The binder, an antibody Fv, covers the C-terminal end of a hemerythrin domain-containing protein from a Nitrospinota bacterium. The patch takes in the last helix and the short tail after it, part of another helix, and a little of the N-terminus.

The target sequence is MKRSQELIRFSREHHPALVLARRVKLNAPGGGVFKRLAGEFPAKWKKEIAPHFAEEERSILPRLVAAGATELAERLQRDHAELRRLSTQAMGGDAAALKEFGKLIYDHIRFEERVLFPYYEKLTGLF

The starting design is VH: EVQLVQSGAEVKKPGESLKISCKGSGYTLTDRPIHWVRQAPGQRLEWMGSIDPEDGETAYNQKFKDRFVFSLDTSVSTAYLQISSLKAEDTAVYYCARDSHDKKVYWGQGTTVTVSS VL: DIQMTQSPSSVSASVGDRVTITCSASQGIAFHLNWYQQKPGKAPKLLIYHVDNLQSGVPSRFSGSGSGTDFTLTISSLQPEDFATYYCQYLLNGIATFGGGTKLEIK

Predicted complex (target, then binder):
Amino acid sequence: MKRSQELIRFSREHHPALVLARRVKLNAPGGGVFKRLAGEFPAKWKKEIAPHFAEEERSILPRLVAAGATELAERLQRDHAELRRLSTQAMGGDAAALKEFGKLIYDHIRFEERVLFPYYEKLTGLF
Amino acid sequence: EVQLVQSGAEVKKPGESLKISCKGSGYTLTDRPIHWVRQAPGQRLEWMGSIDPEDGETAYNQKFKDRFVFSLDTSVSTAYLQISSLKAEDTAVYYCARDSHDKKVYWGQGTTVTVSS
Amino acid sequence: DIQMTQSPSSVSASVGDRVTITCSASQGIAFHLNWYQQKPGKAPKLLIYHVDNLQSGVPSRFSGSGSGTDFTLTISSLQPEDFATYYCQYLLNGIATFGGGTKLEIK
Repeated sequence: MKRSQELIRFSREHHPALVLARRVKLNAPGGGVFKRLAGEFPAKWKKEIAPHFAEEERSILPRLVAAGATELAERLQRDHAELRRLSTQAMGGDAAALKEFGKLIYDHIRFEERVLFPYYEKLTGLF
Repeated sequence: EVQLVQSGAEVKKPGESLKISCKGSGYTLTDRPIHWVRQAPGQRLEWMGSIDPEDGETAYNQKFKDRFVFSLDTSVSTAYLQISSLKAEDTAVYYCARDSHDKKVYWGQGTTVTVSS
Repeated sequence: DIQMTQSPSSVSASVGDRVTITCSASQGIAFHLNWYQQKPGKAPKLLIYHVDNLQSGVPSRFSGSGSGTDFTLTISSLQPEDFATYYCQYLLNGIATFGGGTKLEIK
């Protein structure tokens, strides 16, 4: 599927987050791999994931709101808010929160790739 | 390089039919709709409608629903506008256009149609 | 259903002048407003998309502004090559409506 450069960039940024989600899914919270993931998570959140959410909220969200795409705008905001809440808990050492973060970010990325981005491409077309 | 090249000017009599072609190059015709726009002499641009090359779906401006037919031949990257039962008021320049994912819009050079008795 | 009203219908100005063309929509259209330039015998050329985004290759003397129902195209210092007709265009979900046009004549 061909997309604008803006959305291609967002889609490329989704790949590392999907890798994180899979690794969190496949490893038990008490295990060594999971503990290493938990140790790496704060940097991944701060340097990659949080800026990605902020940029989507800056560039995509206002156009959804202006177009009256209320359900999509609300889903984007709700998912981001919950993922931020879970990230805070995970960085505080809550293994269950990191597990839930992995589950939610996978579902959120699927929503963006399958529903939000196709809609946004049509919304911002020039003919 | 993306380019839309339209068929040449036509002089017709009322009641006749014509078919304007719009051939794309430098890309496949399969990823963005082709739009048709009319401009009568001295008048504003009028959007006539579109056809989506992925599924052949059309959308028509209500003004142009009855005598105007859009079609595609994706094997030769060409869109068509067919006008039947020509009237003097169909005298105009007809444009095809499409956008791109990189925020560009491509226009054909226009096809001048003159309908006179 | 949305009507686009441009004003003035024509304007005559000198090289170096600041020229302003306005476009009003019958209802709010958010960011769905583009500006085109058309010279006689030529296809339209996109100048500005989504209110205020200058198309690649368009001189910086062109700018767009506005919100809601009222939008403006400005040429900050008119050049001889700017003689043309200018159209605003509303576009949503692949359905377009053009304004009536503004003919810019150079004195």

Numbering runs sequentially along each chain and follows no antibody scheme. All structures and outcomes here come from computation, and none has been measured experimentally.

At the start, the target's Leu126 and Phe127 sit between the two antibody chains, while light-chain CDR-L1 lies against the target's Arg63, Ala66, Leu123 and Thr124.

## Trial 1: light-chain L92K and N93K

Swapped into the starting design, light-chain L92K and N93K boost predicted binding. In CDR-L3, Leu92 only grazes the target's Leu123, and neither Asn93 nor the new lysines make a steady contact. The gains appear elsewhere: heavy-chain Arg32 forms a salt bridge with the target's Glu121, and light-chain Asn34 hydrogen-bonds to the target's Leu126 backbone, although light-chain His32 leaves Leu123. The benefit may be indirect, and neither edit can be credited alone. Both carry forward.

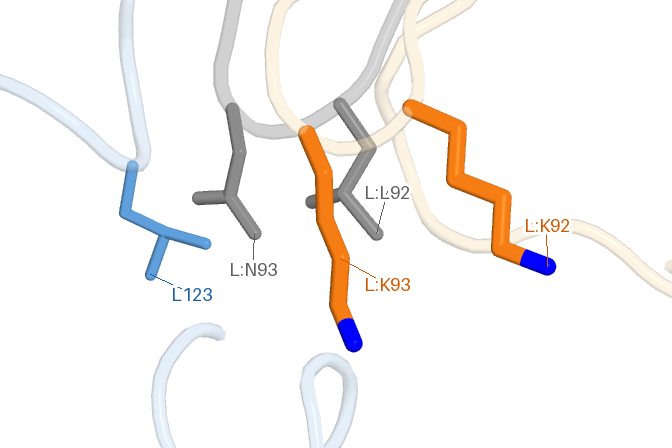
Light-chain L92K and N93K near the target's Leu123, with old side chains gray, new ones orange and target residues blue. Each close-up shows one of several predicted models, with close polar atoms joined by dashes; the discussion ignores those that don't recur across predictions.

## Trial 2: heavy-chain R32L and light-chain F31L

With heavy-chain R32L and light-chain F31L, predicted binding comes out far weaker than for the best design so far, and the complex cannot be modelled reliably. Leucine cannot replace Arg32's salt bridge to the target's Glu121, and it offers less surface than Phe31, whose ring spans the target's Arg63, Leu123 and Thr124. Either loss could be responsible, and both edits are dropped.

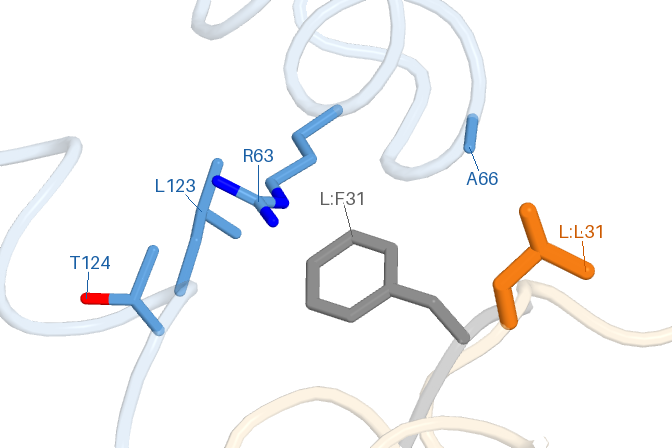
Light-chain F31L beside the target's Arg63, Ala66, Leu123 and Thr124.

## Trial 3: heavy-chain K103E

Were the binder to take on heavy-chain K103E, the predicted result would be a large loss of binding, with no dependable placement on the target. Lys103, in CDR-H3, donates a hydrogen bond to the target's Thr124 backbone and rests against Leu126. Glutamate cannot donate that bond, and its negative charge probably sits poorly near backbone carbonyls. Lysine stays.

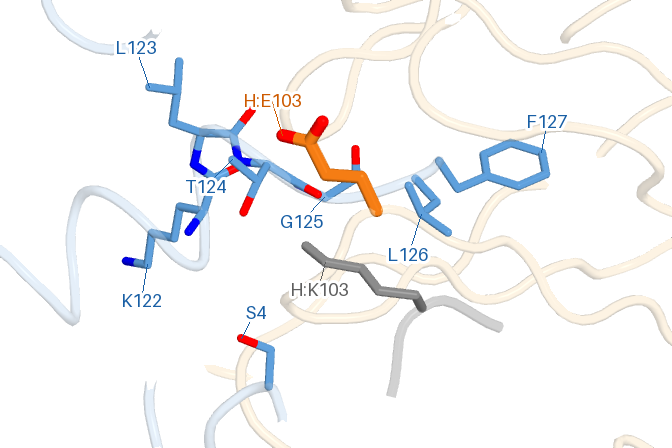
Heavy-chain K103E laid onto the earlier design's pose, with the target's Ser4 and Lys122 through Phe127.

## Trial 4: heavy-chain D99N and H101N

Computationally, the binder carrying heavy-chain D99N and H101N binds better than the best design so far. Asp99 hydrogen-bonds to the backbone of the target's Leu126 and Phe127, whereas Asn99 just brushes the tail. Position 101 trades histidine's contacts with the target's Lys2 and Arg3 for asparagine's hydrogen bonds to Glu121.

The surroundings shift too. Heavy-chain Ser100 gains a backbone-to-backbone hydrogen bond with the target's Leu126, heavy-chain Trp47 meets Phe127, and light-chain His32 returns to Leu123. The Arg32 salt bridge and the backbone bonds from heavy-chain Lys103 and light-chain Asn34 disappear, so those are evidently dispensable here. The tail may simply be better seated. Both edits are kept, their separate effects unknown.

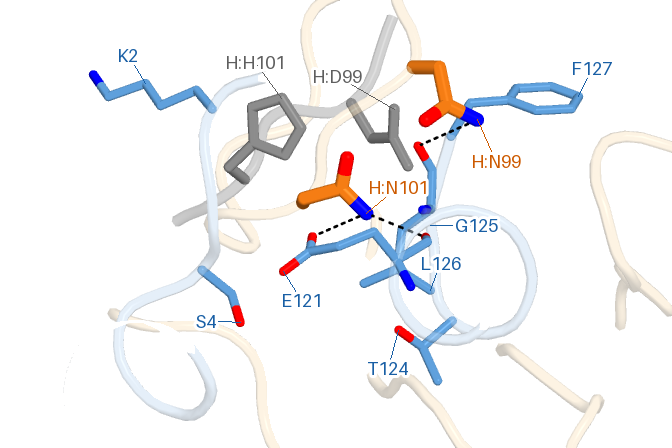
Heavy-chain D99N and H101N with the target's Lys2, Ser4, Glu121 and Thr124 through Phe127.

## Trial 5: light-chain K93L

As a result of light-chain K93L, the design gains predicted affinity. By now Lys93 lies against the target's Tyr119 and Leu123. Leucine keeps both contacts and adds Lys122. A nonpolar side chain likely suits this greasy helix face, and it also removes a positive charge near the target's lysine. Leu93 carries forward.

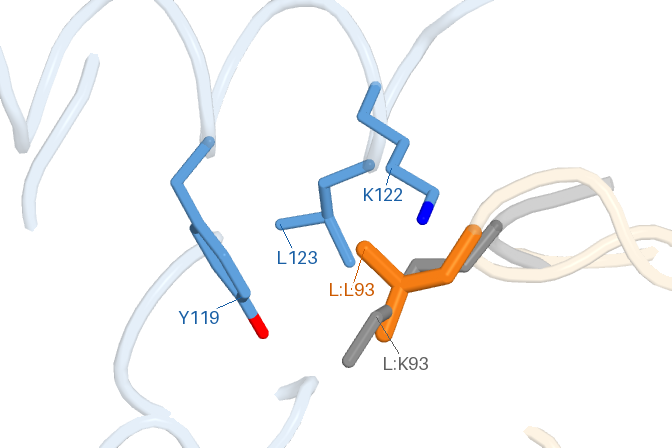
Light-chain K93L against the target's Tyr119, Lys122 and Leu123.

## Trial 6: light-chain A30F and K92L

Introduced together, light-chain A30F and K92L sharply impair predicted binding and leave no trustworthy model of the complex. Ala30 sits against the target's Ala66, where a phenyl ring may not fit. Lys92 now touches the target's Leu123 and hydrogen-bonds to the Ala67 backbone, a bond that leucine's side chain cannot make. This trial cannot separate the two effects, and neither edit is kept.

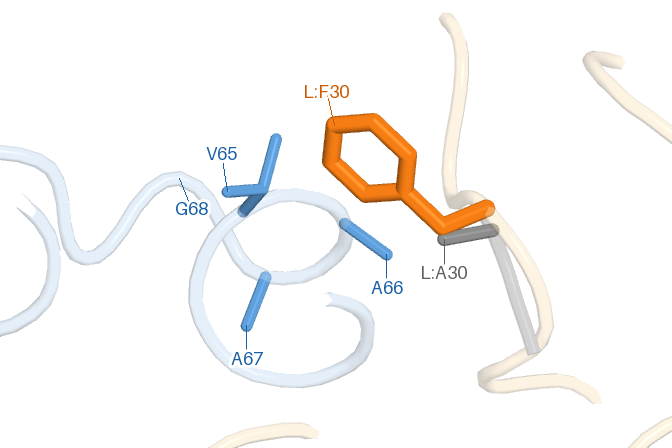
Light-chain A30F beside the target's Val65, Ala66, Ala67 and Gly68.

## Trial 7: heavy-chain S100T and light-chain F31L

With heavy-chain S100T and light-chain F31L, modelled binding comes out much weaker, and the binder's position is again uncertain. Ser100 holds the target's Leu126 through its backbone, which threonine's branching might distort. Phe31 covers the target's Arg63, Ala66, Leu123 and Thr124. F31L has now appeared in two unfavorable pairs, which makes it a suspect without isolating it. Both edits are dropped.

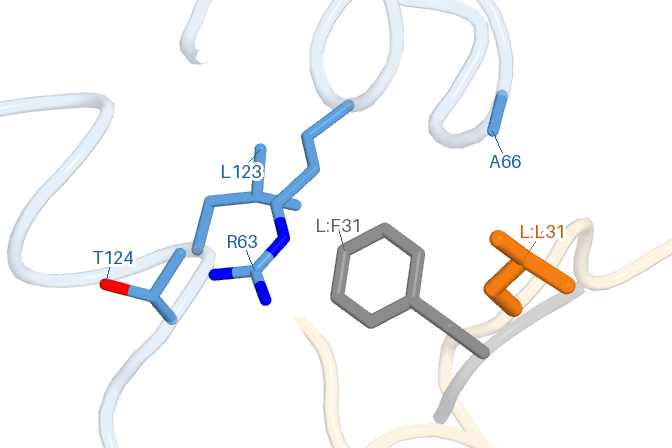
Light-chain F31L with the target's Arg63, Ala66, Leu123 and Thr124.

## Trial 8: light-chain H32L

Were the binder to take on light-chain H32L, the expected result would be an improvement in binding. Both the old and new side chains in this CDR-L1 position touch the target's Leu123, so the likely explanation is that leucine makes a better hydrophobic partner than polar histidine. The gain comes even though heavy-chain Asn101 loses its bond to the target's Glu121 backbone. Leu32 joins the design.

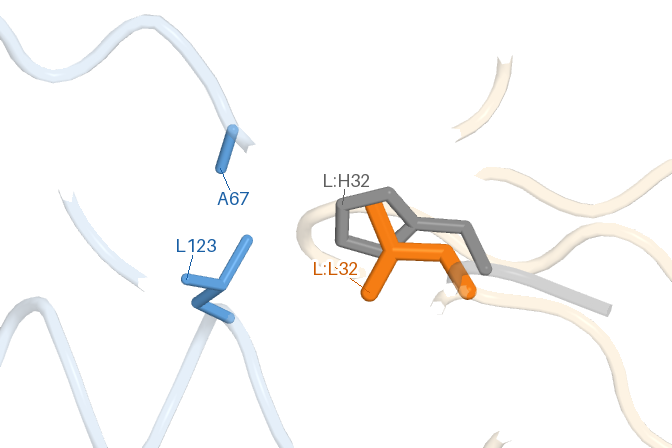
Light-chain H32L near the target's Ala67 and Leu123.

## Trial 9: light-chain L91K

Computationally, the binder carrying light-chain L91K binds far less well than the best design so far. Leu91, in CDR-L3, nestles against the target's Leu126 and Phe127. Lysine still touches both and adds hydrogen bonds to the Lys122 and Gly125 backbones, among other new contacts. However, heavy-chain Ser100 loses its bond to Leu126, and light-chain Tyr36 lets go of Phe127. Placing a charge beside these hydrophobic residues probably costs more than the new bonds repay. Leu91 stays.

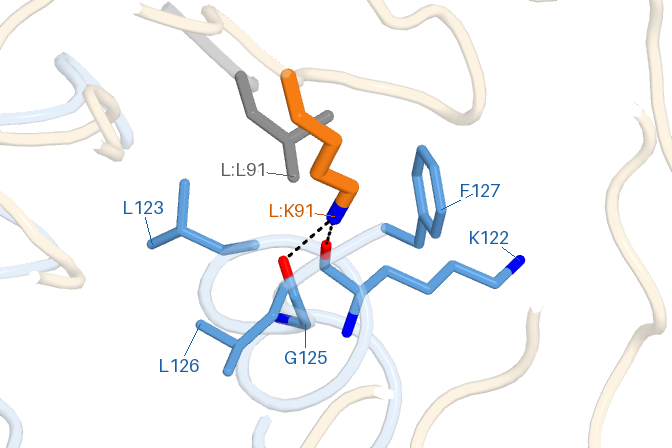
Light-chain L91K with the target's Lys122, Leu123, Gly125, Leu126 and Phe127.

## Trial 10: light-chain K92L

As a result of light-chain K92L alone, predicted affinity is lost. Lysine's hydrogen bond to the target's Ala67 backbone gives way to a glancing contact with Leu123, suggesting that this position wants a long donor. The drop is smaller than in trial 6, hinting that A30F did additional harm there. Lys92 is retained.

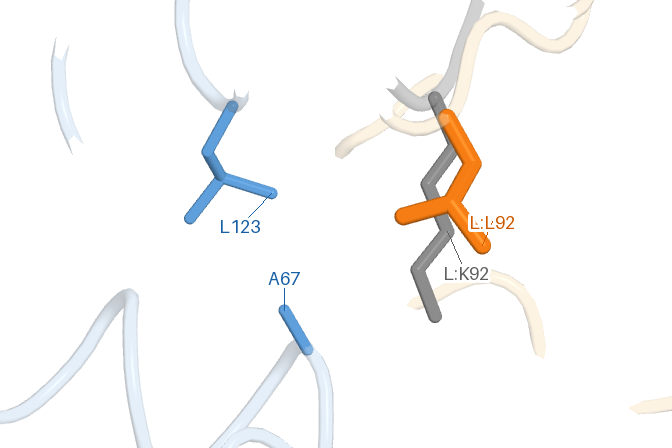
Light-chain K92L near the target's Ala67 and Leu123.

## Trial 11: light-chain L32I

Swapped into the best design so far, light-chain L32I severely impairs predicted binding. Isoleucine still touches the target's Leu123, so that contact does not explain the drop. Its branch near the backbone may shift the fit: light-chain Ala30 leaves Ala66, heavy-chain Asn101 leaves Ser4, and heavy-chain Ser100 loses its bond to Leu126. Gains such as the returning heavy-chain Arg32 salt bridge do not compensate. Leu32 stays.

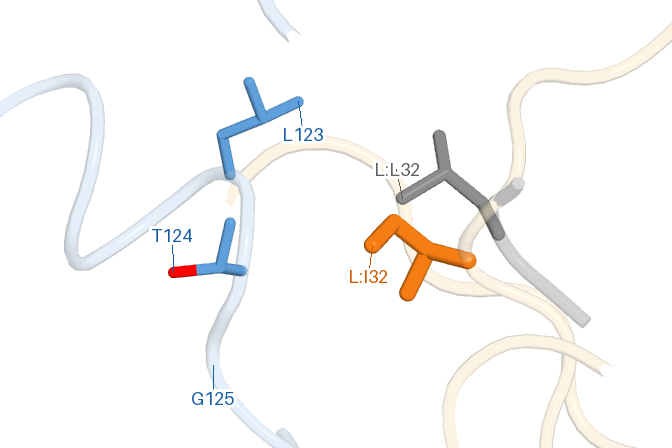
Light-chain L32I beside the target's Leu123, Thr124 and Gly125.

## Trial 12: heavy-chain V105M and light-chain H50T

With heavy-chain V105M and light-chain H50T, predicted binding comes out far weaker, and no convincing complex emerges. Val105, in CDR-H3, touches the target's Leu126 and Phe127, while His50, in CDR-L2, covers Thr124 and Leu126. Methionine could crowd the tail, or the smaller threonine could leave it exposed. Neither edit is kept.

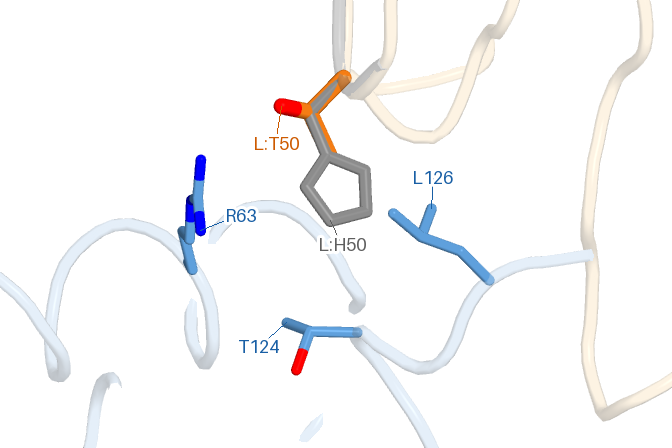
Light-chain H50T laid onto the earlier design's pose, with the target's Arg63, Thr124 and Leu126.

## Trial 13: light-chain Y49R and L91K

Were the binder to take on light-chain Y49R and L91K, the predicted result would be a large loss of binding. Arginine keeps framework Tyr49's contact with the target's Leu126, and Lys91 again bonds to the Gly125 backbone. Once more, the backbone bonds from heavy-chain Ser100 and light-chain Tyr36 to the tail vanish. Since L91K alone is already very damaging, this says little about Y49R beyond its failure to rescue the design. Both are dropped.

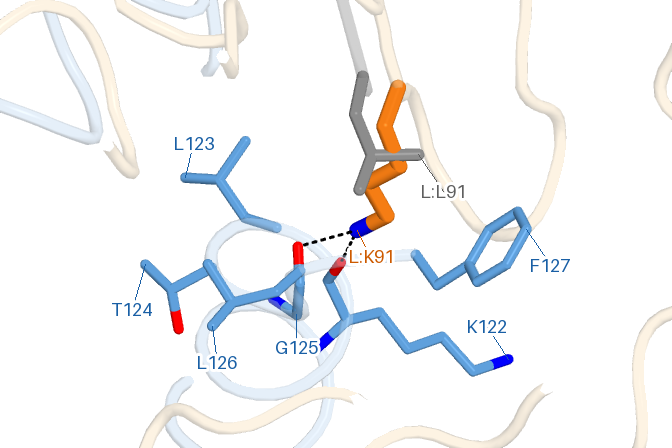
Light-chain L91K with the target's Lys122 through Phe127.

## Trial 14: heavy-chain V105I

Computationally, the binder carrying heavy-chain V105I binds less well than the best design so far. Isoleucine touches the target's Leu126 and Phe127 just as valine does, but its extra carbon may nudge the tail. Heavy-chain Asn99 and light-chain His50 gain hydrogen bonds to the target backbone, while heavy-chain Ser100 loses its own and light-chain Tyr36 no longer rests against Phe127. Valine stays.

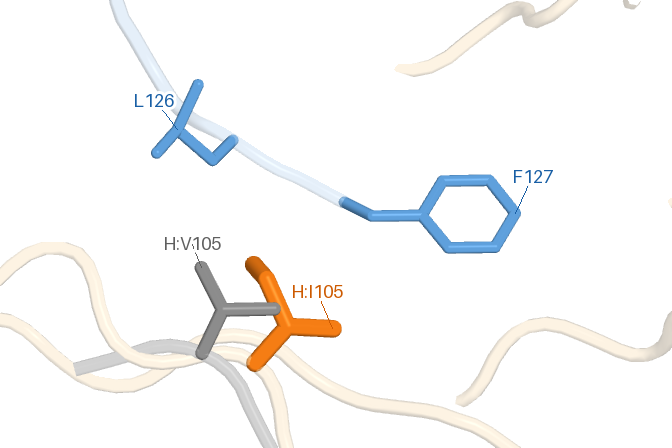
Heavy-chain V105I against the target's Leu126 and Phe127.

## The overall best design

The best design comes from trial 8 and carries heavy-chain D99N and H101N with light-chain H32L, L92K and N93L. It is predicted to bind far better than the start, with a confidently modelled interface.

Its sequence is VH: EVQLVQSGAEVKKPGESLKISCKGSGYTLTDRPIHWVRQAPGQRLEWMGSIDPEDGETAYNQKFKDRFVFSLDTSVSTAYLQISSLKAEDTAVYYCARNSNDKKVYWGQGTTVTVSS VL: DIQMTQSPSSVSASVGDRVTITCSASQGIAFLLNWYQQKPGKAPKLLIYHVDNLQSGVPSRFSGSGSGTDFTLTISSLQPEDFATYYCQYLKLGIATFGGGTKLEIK

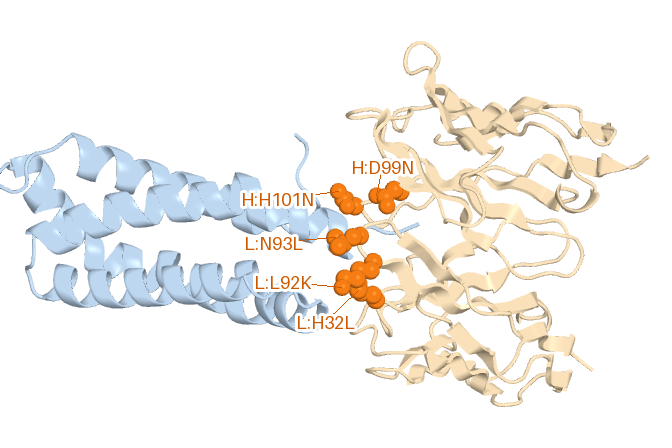
The whole final complex, with the target pale blue, the binder pale orange and side chains that differ from the start as orange spheres.

## What this target wants

The predictions favor a snug, largely nonpolar pocket for the target's Leu126 and Phe127. Heavy-chain Val105 and light-chain Leu91 touch both. Heavy-chain His35, Val37, Trp47 and Trp107 and light-chain Ala96 and Phe98 surround Phe127, while light-chain Tyr49 and His50 cover Leu126. Hydrogen bonds from heavy-chain Ser100 and light-chain Tyr36 and Gln89 hold the tail's backbone, and the asparagines at heavy-chain 99 and 101 are favored as a pair.

Around the target's Leu123, the models prefer leucines at light-chain 32 and 93, with lysine at 92 reaching the Ala67 backbone. Keeping light-chain 30 small and 31 aromatic looks prudent, though that evidence comes only from paired edits.

The predictions argue against lysine at light-chain 91, glutamate at heavy-chain 103, and even the seemingly conservative isoleucine at light-chain 32 or heavy-chain 105. Extra hydrogen bonds and salt bridges do not appear to make up for disturbing the tail's fit.